The site on this CENP-V/GFA domain-containing protein, from a Rhodospirillaceae bacterium, mixes arginines with aromatic and aliphatic side chains, spread over strands and loops. The chemical problem is to cover nonpolar surface while accommodating charged groups that are costly to pull out of water.

Target sequence: MTDSRTGRCQCKAVDYEFTGLPRTVHACHCSECQKRSGSAFGLTMVVGKDSFVLNGKLTTYVRVSDSGQRVTAYFCPMCGSPIYGELERFPDIVAIRPGTLDDTSWFKPERHIWTSSAQNWFEFPEGCEGLPKGRW

The starting design is a helical minibinder of 94 residues: GFEEDLRVLEPVLEEIVTEMMQEEFDYKVILLTITPEEFFALMEREIVRVMRRKGASEGEIEEQLRALRRIKKSLRGNKEAFAEALFELRSRKQ

Backbone model:
């Protein structure tokens, strides 16, 4: 019953809650995720949209992939914290930025994708699946 | 039968998989963790989207959807069996 998890942006104007375990968690090393995160890689956790409740005002950035899929990033207009994204292809899920979690002690990516684009200094954890490109 | 229906679907399924492979998400795990209803609904939407983009007729699209529905029925909605067939299809093309 008490498996609810919470997160918020840096300035606390936006917060969210979801229940249950993420369906997947991963690190993506592609160049777009590096730019989007402002970091060596991006972290994503996927949860069901039905369990996700958010409070606060967000602004967006919409990208259209080569396949024509709209990908919408939501971030706080006040502090810039990226919060989550929506994928047109998967309307029943949301992709949360796990750095916004209130408690990160349980979070660990299950795999790394696009490792062929990873920054040279990064060492992949032992026992963690690494894939050179997107996963299928 | 199942194998014939999968063969009918193969070209559009290959395109769908190829598009997913170019994205920054772990679609294999996502597909395995969504509900069977969500999975088959997604497959129908993707077939329609890809075929319409390529200019297919409504009759051609309906043929593909009928093949998918026959597979869904023969597998009793078991999305894992269908997903494994898709993974096998991708493997054979290497």
């Amino acid at each position: 019953m008490t498996d609810s998890r919470t997160g918020r942006c840096q300035c606390k104007a936006v917060d969210y809650e979801f229940t249950g375990l993420p369906r997947t968690v991963h690190a993506c090393h592609c160049s777009e995720c590096q730019k989007r995160s402002g970091s060596a890689f991006g972290l994503t956790m996927v949860v069901g949209k039905d369990s996700f409740v958010l409070n606060g005002k967000l602004t967006t950035y919409v990208r259209v992939s080569d396949s024509g899929q709209r990908v919408t990033a939501y971030f706080c207009p006040m502090c810039g914290s990226p919060i989550y994204g929506e994928l047109e292809r998967f309307p029943d899920i949301v992709a949360i930025r796990p750095g916004t979690l209130d408690d990160t002690s349980w979070f660990k990516p299950e795999r790394h994708i696009w490792t062929s684009s990873a920054q040279n200094w990064f060492e992949f954890p032992e026992g963690c699946e690494g894939l050179p490109k997107g996963r299928w | 039968g199942f194998e014939e229906d999968l063969r009918v679907l193969e070209p559009v399924l290959e395109e769908i998989v190829t598009e997913m492979m170019q994205e920054e998400f772990d679609y294999k795990v996502i597909l395995l963790t969504i509900t069977p209803e969500e999975f088959f609904a997604l497959m129908e939407r993707e077939i329609v989207r890809v075929m319409r983009r390529k200019g297919a007729s409504e009759g051609e699209i309906e043929e593909q959807l009928r093949a998918l529905r026959r597979i869904k029925k023969s597998l009793r909605g078991n999305k894992e069996a269908f997903a494994e067939a898709l993974f096998e299809l991708r493997s054979r093309k290497q």

Every structure and binding outcome here comes from computation, not experiment. Each round edits the baseline, the best design so far, and is compared with it.

## Round 1: F25->G and I30->L

Binder F25, in the loop after helix 1, rests against target T44 and L87, while binder I30, in helix 2, touches target F90 and I93. With both edits, the design is predicted to bind better and becomes the baseline.

G25 makes a backbone hydrogen bond to target W114, replacing one from binder E23. L30 adds contacts with target V46 and L87, and binder D26 gains a hydrogen bond to target H26. Glycine may let the loop settle differently, but neither edit can be credited alone.

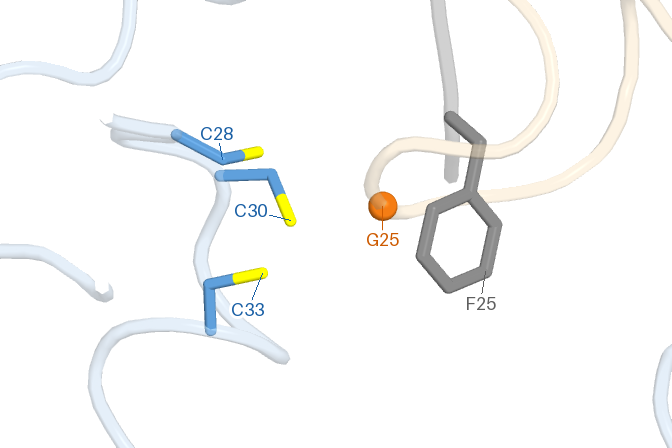
F25->G near target C28, C30 and C33, with the old binder laid onto the new pose (old side chain gray, new residue orange, target blue). Dashes in these pictures mark polar contacts in a single prediction; the description keeps to bonds found in a majority of the models.

## Round 2: T33->S

In helix 2, binder T33 contacts target R23, T24 and V46. Predicted binding is stronger with serine, and the edit is carried forward.

S33 stays against target T24 and V46 and forms a backbone hydrogen bond with R23. Removing threonine's methyl group may ease the helix's approach to this strand.

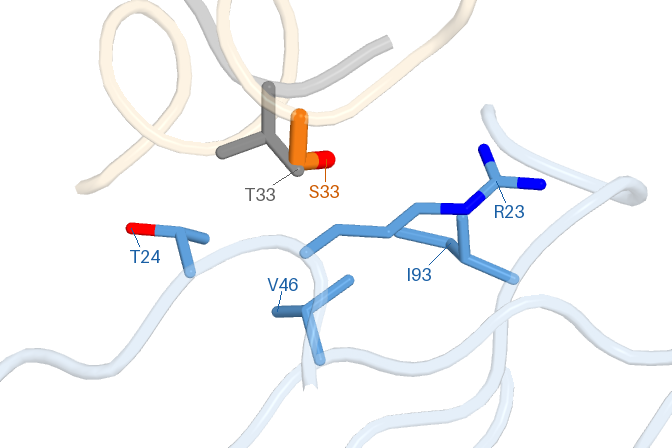
T33->S beside target R23, T24, V46 and I93.

## Round 3: K28->V

Binder K28, also in helix 2, lies against target R135 and W136. Computed binding is about the same with valine, so the baseline stands.

V28 touches the same pair, suggesting that lysine contributes through its hydrocarbon stem more than its charge.

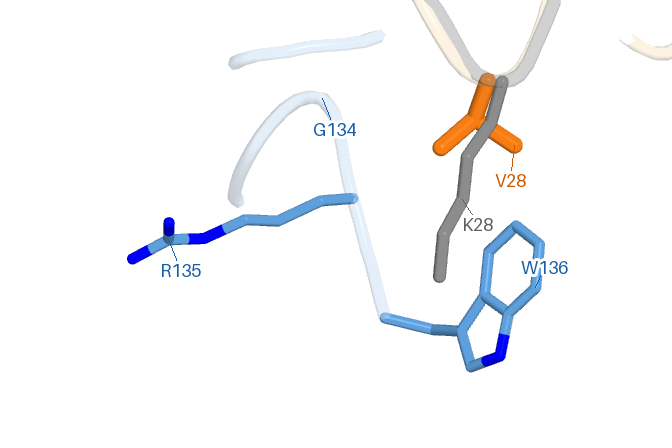
K28->V beside target G134, R135 and W136.

## Round 4: E19->F and L30->Y

Binder E19, in helix 1, touches target S67 and forms a salt bridge with R89. Binder L30 now contacts target F90. The variant is expected to be a far weaker binder and is dropped.

F19 touches target S67 and R89 but cannot form the bridge. Y30 reaches target V46, L87, F90, I93 and A95, so broader contact is no guarantee of improvement. The lost charge, a hydroxyl in nonpolar surroundings, or both could be responsible.

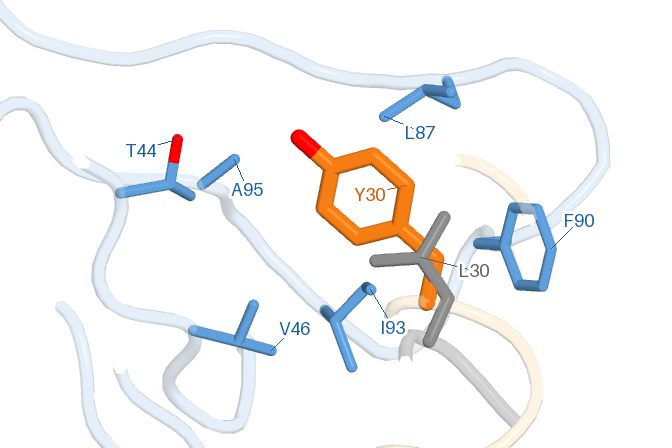
L30->Y among target V46, L87, F90, I93 and A95.

## Round 5: E46->Y

From helix 3, binder E46 forms a salt bridge with target R89. Tyrosine makes the design far less likely to bind, by the model, and E46 stays.

The variant cannot be placed reliably on the target, so its contacts are unknown. Trading arginine's charge partner for a bulky ring is a plausible cause.

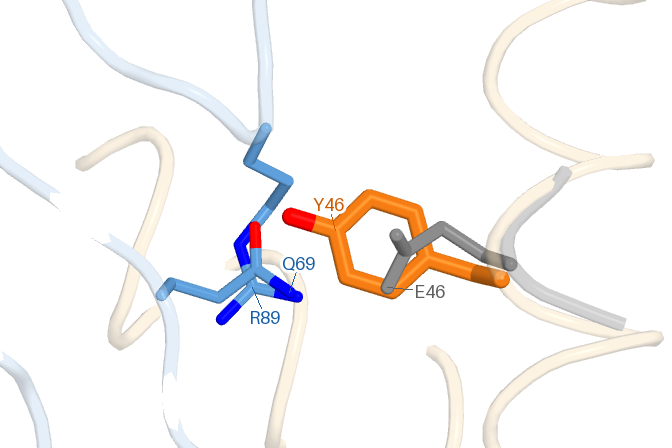
E46->Y near target Q69 and R89, with the variant laid onto the earlier design's pose.

## Round 6: E46->Q

This edit keeps the approximate shape of binder E46 while removing the charge that pairs with target R89. Computed binding goes down sharply, and the baseline is unchanged.

Q46 still touches that arginine and hydrogen-bonds to it. Together with the tyrosine result, this suggests that the position needs negative charge, for which a neutral hydrogen bond is a poor substitute.

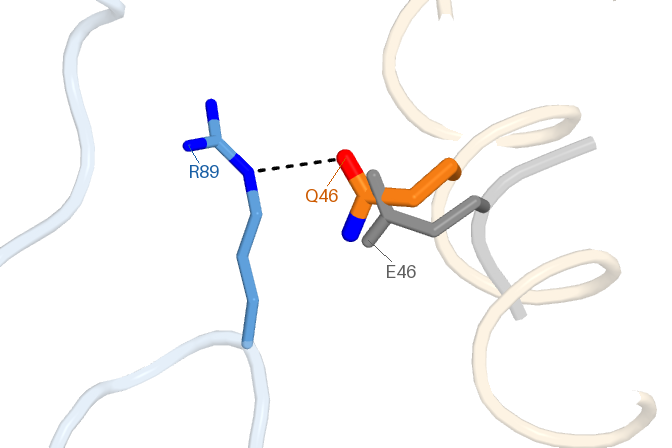
E46->Q beside target R89.

## Round 7: R49->V

Binder R49, in helix 3, holds its positive charge close to that of target R89. With valine, the design is predicted to bind far worse, so R49 remains.

V49 has no lasting contact with the target, and binder E24 loses its salt bridge to target R89. Any relief of repulsion seems outweighed, perhaps because a branched, nonpolar side chain unsettles this polar edge.

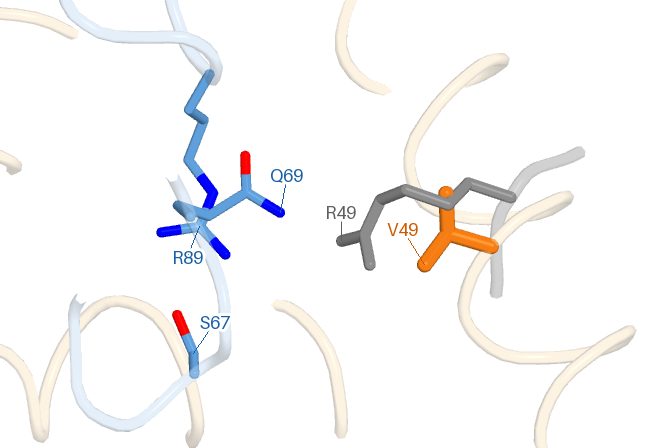
R49->V near target S67, Q69 and R89.

## Round 8: L31->K and E38->L

Binder L31, in helix 2, touches target F90. Binder E38, in helix 3, forms a salt bridge with target R23 and lies against the like-charged D92. Predicted binding is much weaker, and neither edit is kept.

No dependable bound arrangement emerges. Putting charge at a nonpolar contact and removing a salt bridge could each hurt, and their effects cannot be separated.

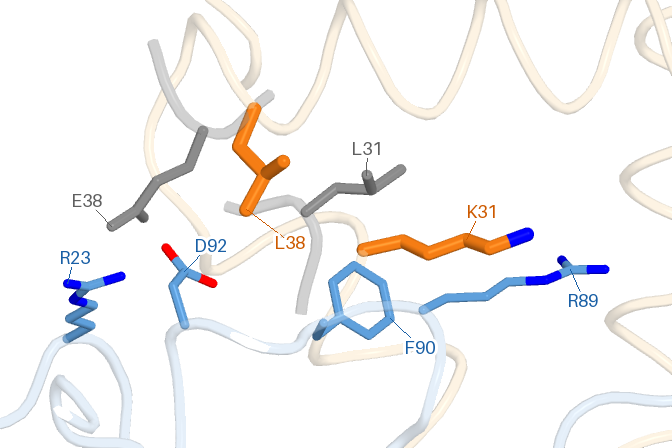
L31->K and E38->L with target R23, R89, F90 and D92.

## Round 9: R90->E

Binder R90, in helix 5, makes no consistent contact with the target in the baseline. Computed binding goes up with glutamate, and this variant becomes the baseline.

E90 forms a salt bridge with target R135. The charge reversal probably supplies a useful partner for that arginine, enough to offset the loss of binder S33's backbone hydrogen bond to target R23.

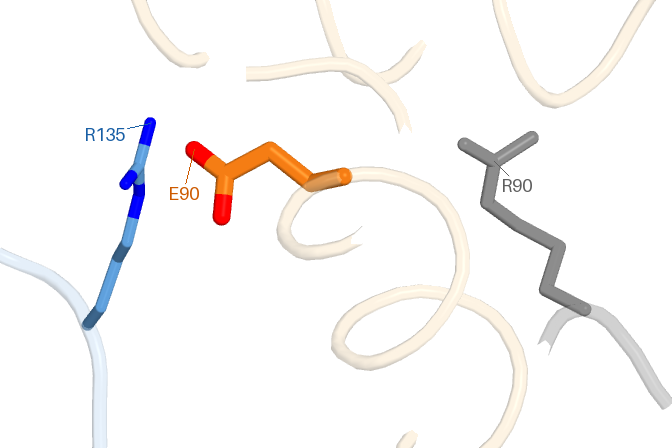
R90->E beside target R135, with the old binder laid onto the new pose.

## Round 10: D26->E

In the binder's loop, D26 hydrogen-bonds to target H26. The longer acid is predicted to bind about equally well and is not adopted.

E26 keeps that bond, reaches target C28, C33 and I113, and forms a salt bridge with R36. Meanwhile, binder E24 switches its bridge from target R89 to R63. The gains and losses may cancel.

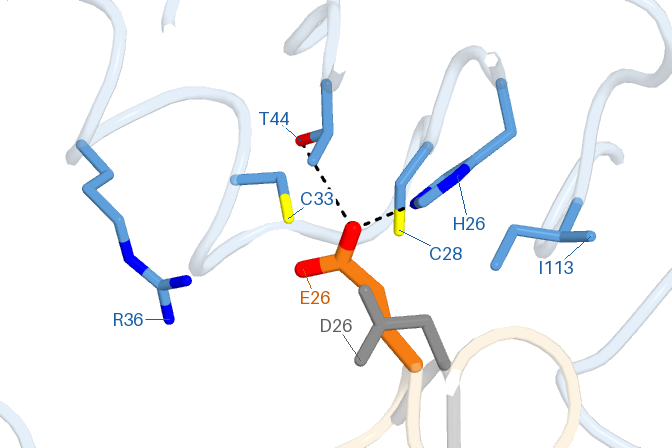
D26->E among target H26, C28, C33, R36 and I113.

## Round 11: Y27->N and L42->H

Binder Y27, in helix 2, only grazes target F90, while binder L42, in helix 3, rests against it. The edited design is much less likely to bind, by the model, and is set aside.

Both new residues touch target F90, and H42 hydrogen-bonds to the backbone of target R89, but binder E24 loses its bridge to that arginine. More polar side chains may cover the phenyl ring poorly, though neither edit is tested alone.

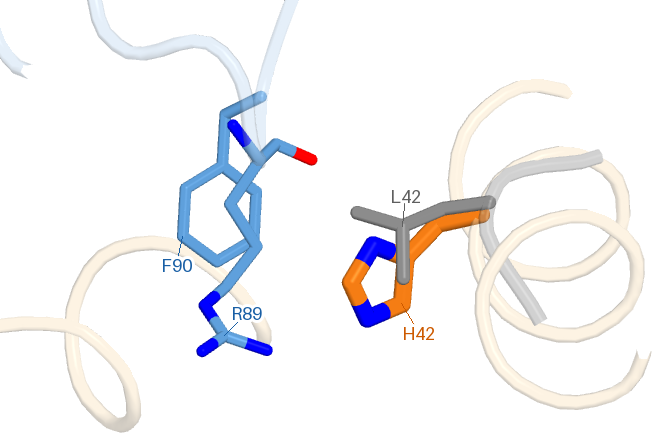
L42->H beside target R89 and F90.

## Round 12: G25->I

Binder G25 meets target W114 through a backbone hydrogen bond. Predicted binding is far weaker with isoleucine, so glycine stays.

I25 touches target H26 and F90, but the bond to W114 disappears, as does binder E23's bond to the backbone of target S67. A branched side chain probably prevents the loop shape that glycine allows.

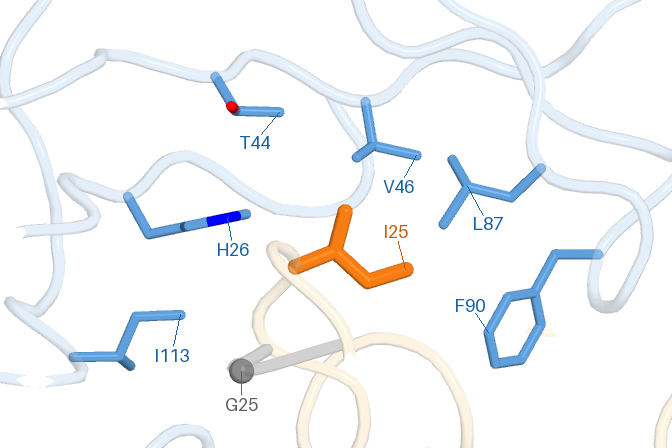
G25->I near target H26, L87 and F90, with the old binder laid onto the new pose.

## Round 13: K28->G

Binder K28 now runs along target G134, R135 and W136, despite sharing the arginine's charge. Computed binding goes down steeply with glycine, and the edit is discarded.

G28 retains only a faint contact with target R135. Since valine is tolerated, the likely cost is lost nonpolar contact, a less stable helix, or both.

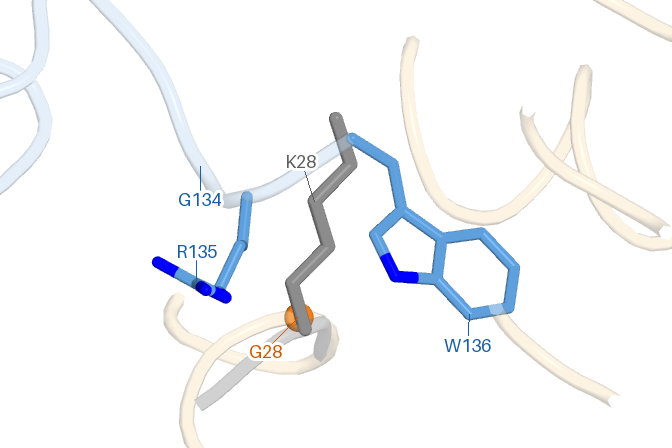
K28->G beside target G134, R135 and W136.

## Round 14: E24->W

The binder's loop residue E24 touches target F90 and forms a salt bridge with R89. The tryptophan variant is expected to be a much weaker binder, leaving the baseline in place.

W24 contacts target V71 and L87 instead, and binder E23 loses its bond to the backbone of target S67. The new nonpolar contacts apparently fail to repay these polar losses.

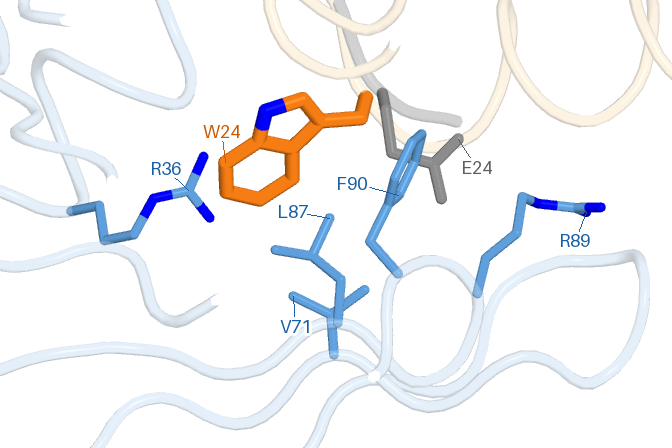
E24->W among target V71, L87, R89 and F90.

## Round 15: K28->M

Methionine offers an uncharged chain of similar length where binder K28 meets target G134, R135 and W136. Predicted binding hardly changes, and lysine is retained.

M28 keeps contact with target R135 and W136, although binder E23 shifts away from target S67. As with valine, a side chain that covers this patch seems sufficient, with or without charge.

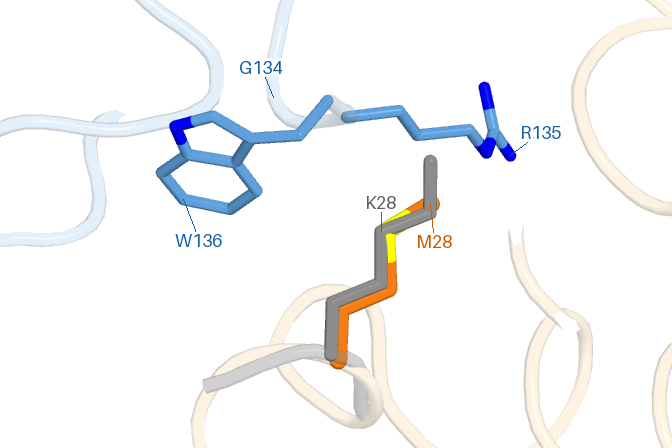
K28->M beside target G134, R135 and W136.

## Round 16: R49->K

Binder R49, close to target R89, is exchanged for another positive residue. The design is about as likely to bind, by the model, and the baseline holds.

K49 leaves the same like charges near each other, so arginine's particular head group appears unnecessary.

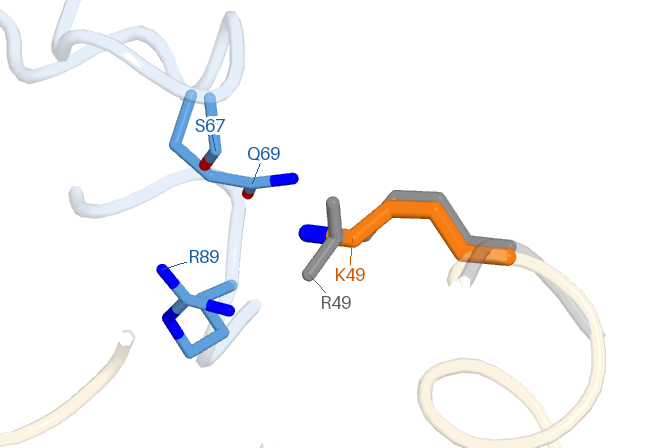
R49->K near target S67, Q69 and R89.

## Round 17: R45->L

Binder R45, in helix 3, leans on target P91. The leucine variant is predicted to bind much worse and is not kept.

L45 makes no persistent target contact, and the bridge between binder E24 and target R89 is lost. Leucine may be too short to reach the proline, allowing the interface to shift.

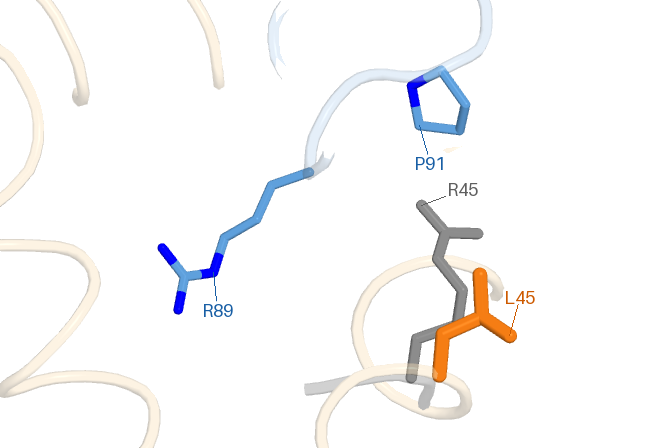
R45->L near target R89 and P91.

## Round 18: R49->N

Asparagine removes the positive charge that binder R49 places near target R89. Computed binding stays roughly level, so the baseline keeps arginine.

N49 just brushes target Q69. Arginine, lysine and asparagine all serve where valine does not, which points to polarity or shape rather than charge. Direct contacts do not explain the difference.

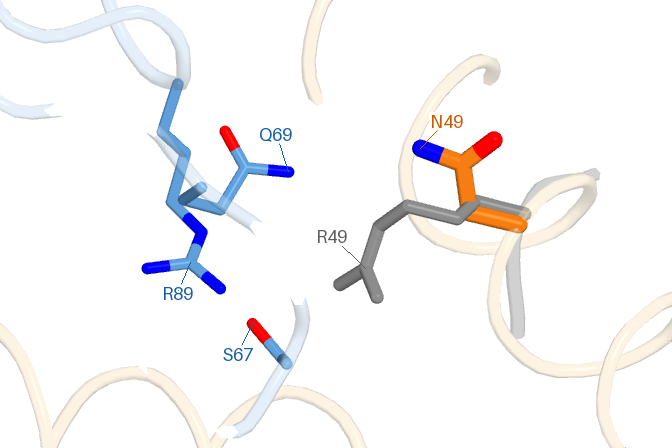
R49->N near target S67, Q69 and R89.

## Round 19: L30->V

This edit shortens binder L30, which sits against target F90. Predicted binding is weaker, and leucine stays.

V30 still touches the same ring, so the contacts offer no clear explanation. Valine may fit less snugly or suit the helix less well.

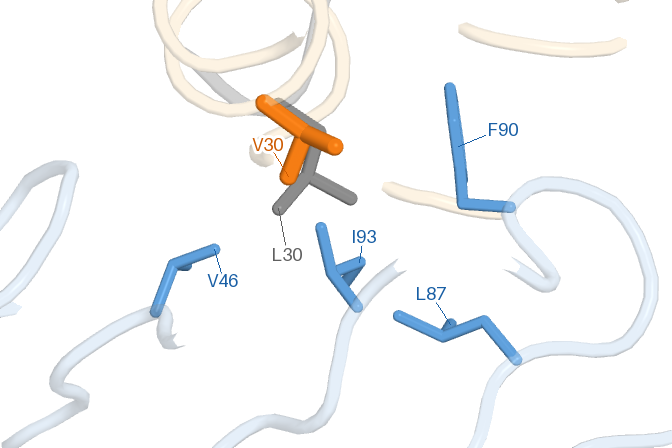
L30->V among target V46, L87, F90 and I93.

## What this target wants

The best design is the baseline from round 9, carrying F25->G, I30->L, T33->S and R90->E. It is predicted to bind far better than the start, and its interface is modelled with confidence.

Final sequence: GFEEDLRVLEPVLEEIVTEMMQEEGDYKVLLLSITPEEFFALMEREIVRVMRRKGASEGEIEEQLRALRRIKKSLRGNKEAFAEALFELESRKQ

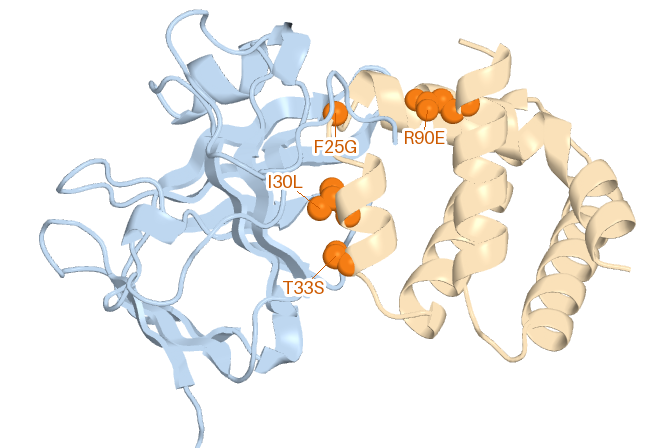
The final complex, with the target pale blue, the binder pale orange and the side chains that differ from the start as orange spheres.

The predictions favor acidic partners for the target's arginines. Binder E19, E23, E24 and E46 surround target R89, with the clearest evidence for charge at position 46, where even glutamine is costly. Binder E90 pairs with target R135, and binder E38, never edited alone, with target R23.

They also favor nonpolar cover for target F90, supplied by binder leucines 30, 31 and 42, although only position 30 is tested alone. On the binder, position 28 needs a side chain against target R135 and W136, and lysine, valine or methionine will do. Glycine suits loop position 25, serine beats threonine at 33, arginine's reach seems useful at 45, and 49 accepts several polar residues.

The changes to avoid in the binder are removing the acids at 24 or 46, putting isoleucine at 25, stripping the side chain from 28, and placing shorter nonpolar residues at 30, 45 or 49. Neither extra contacts nor the removal of a nearby like charge is enough by itself to strengthen predicted binding.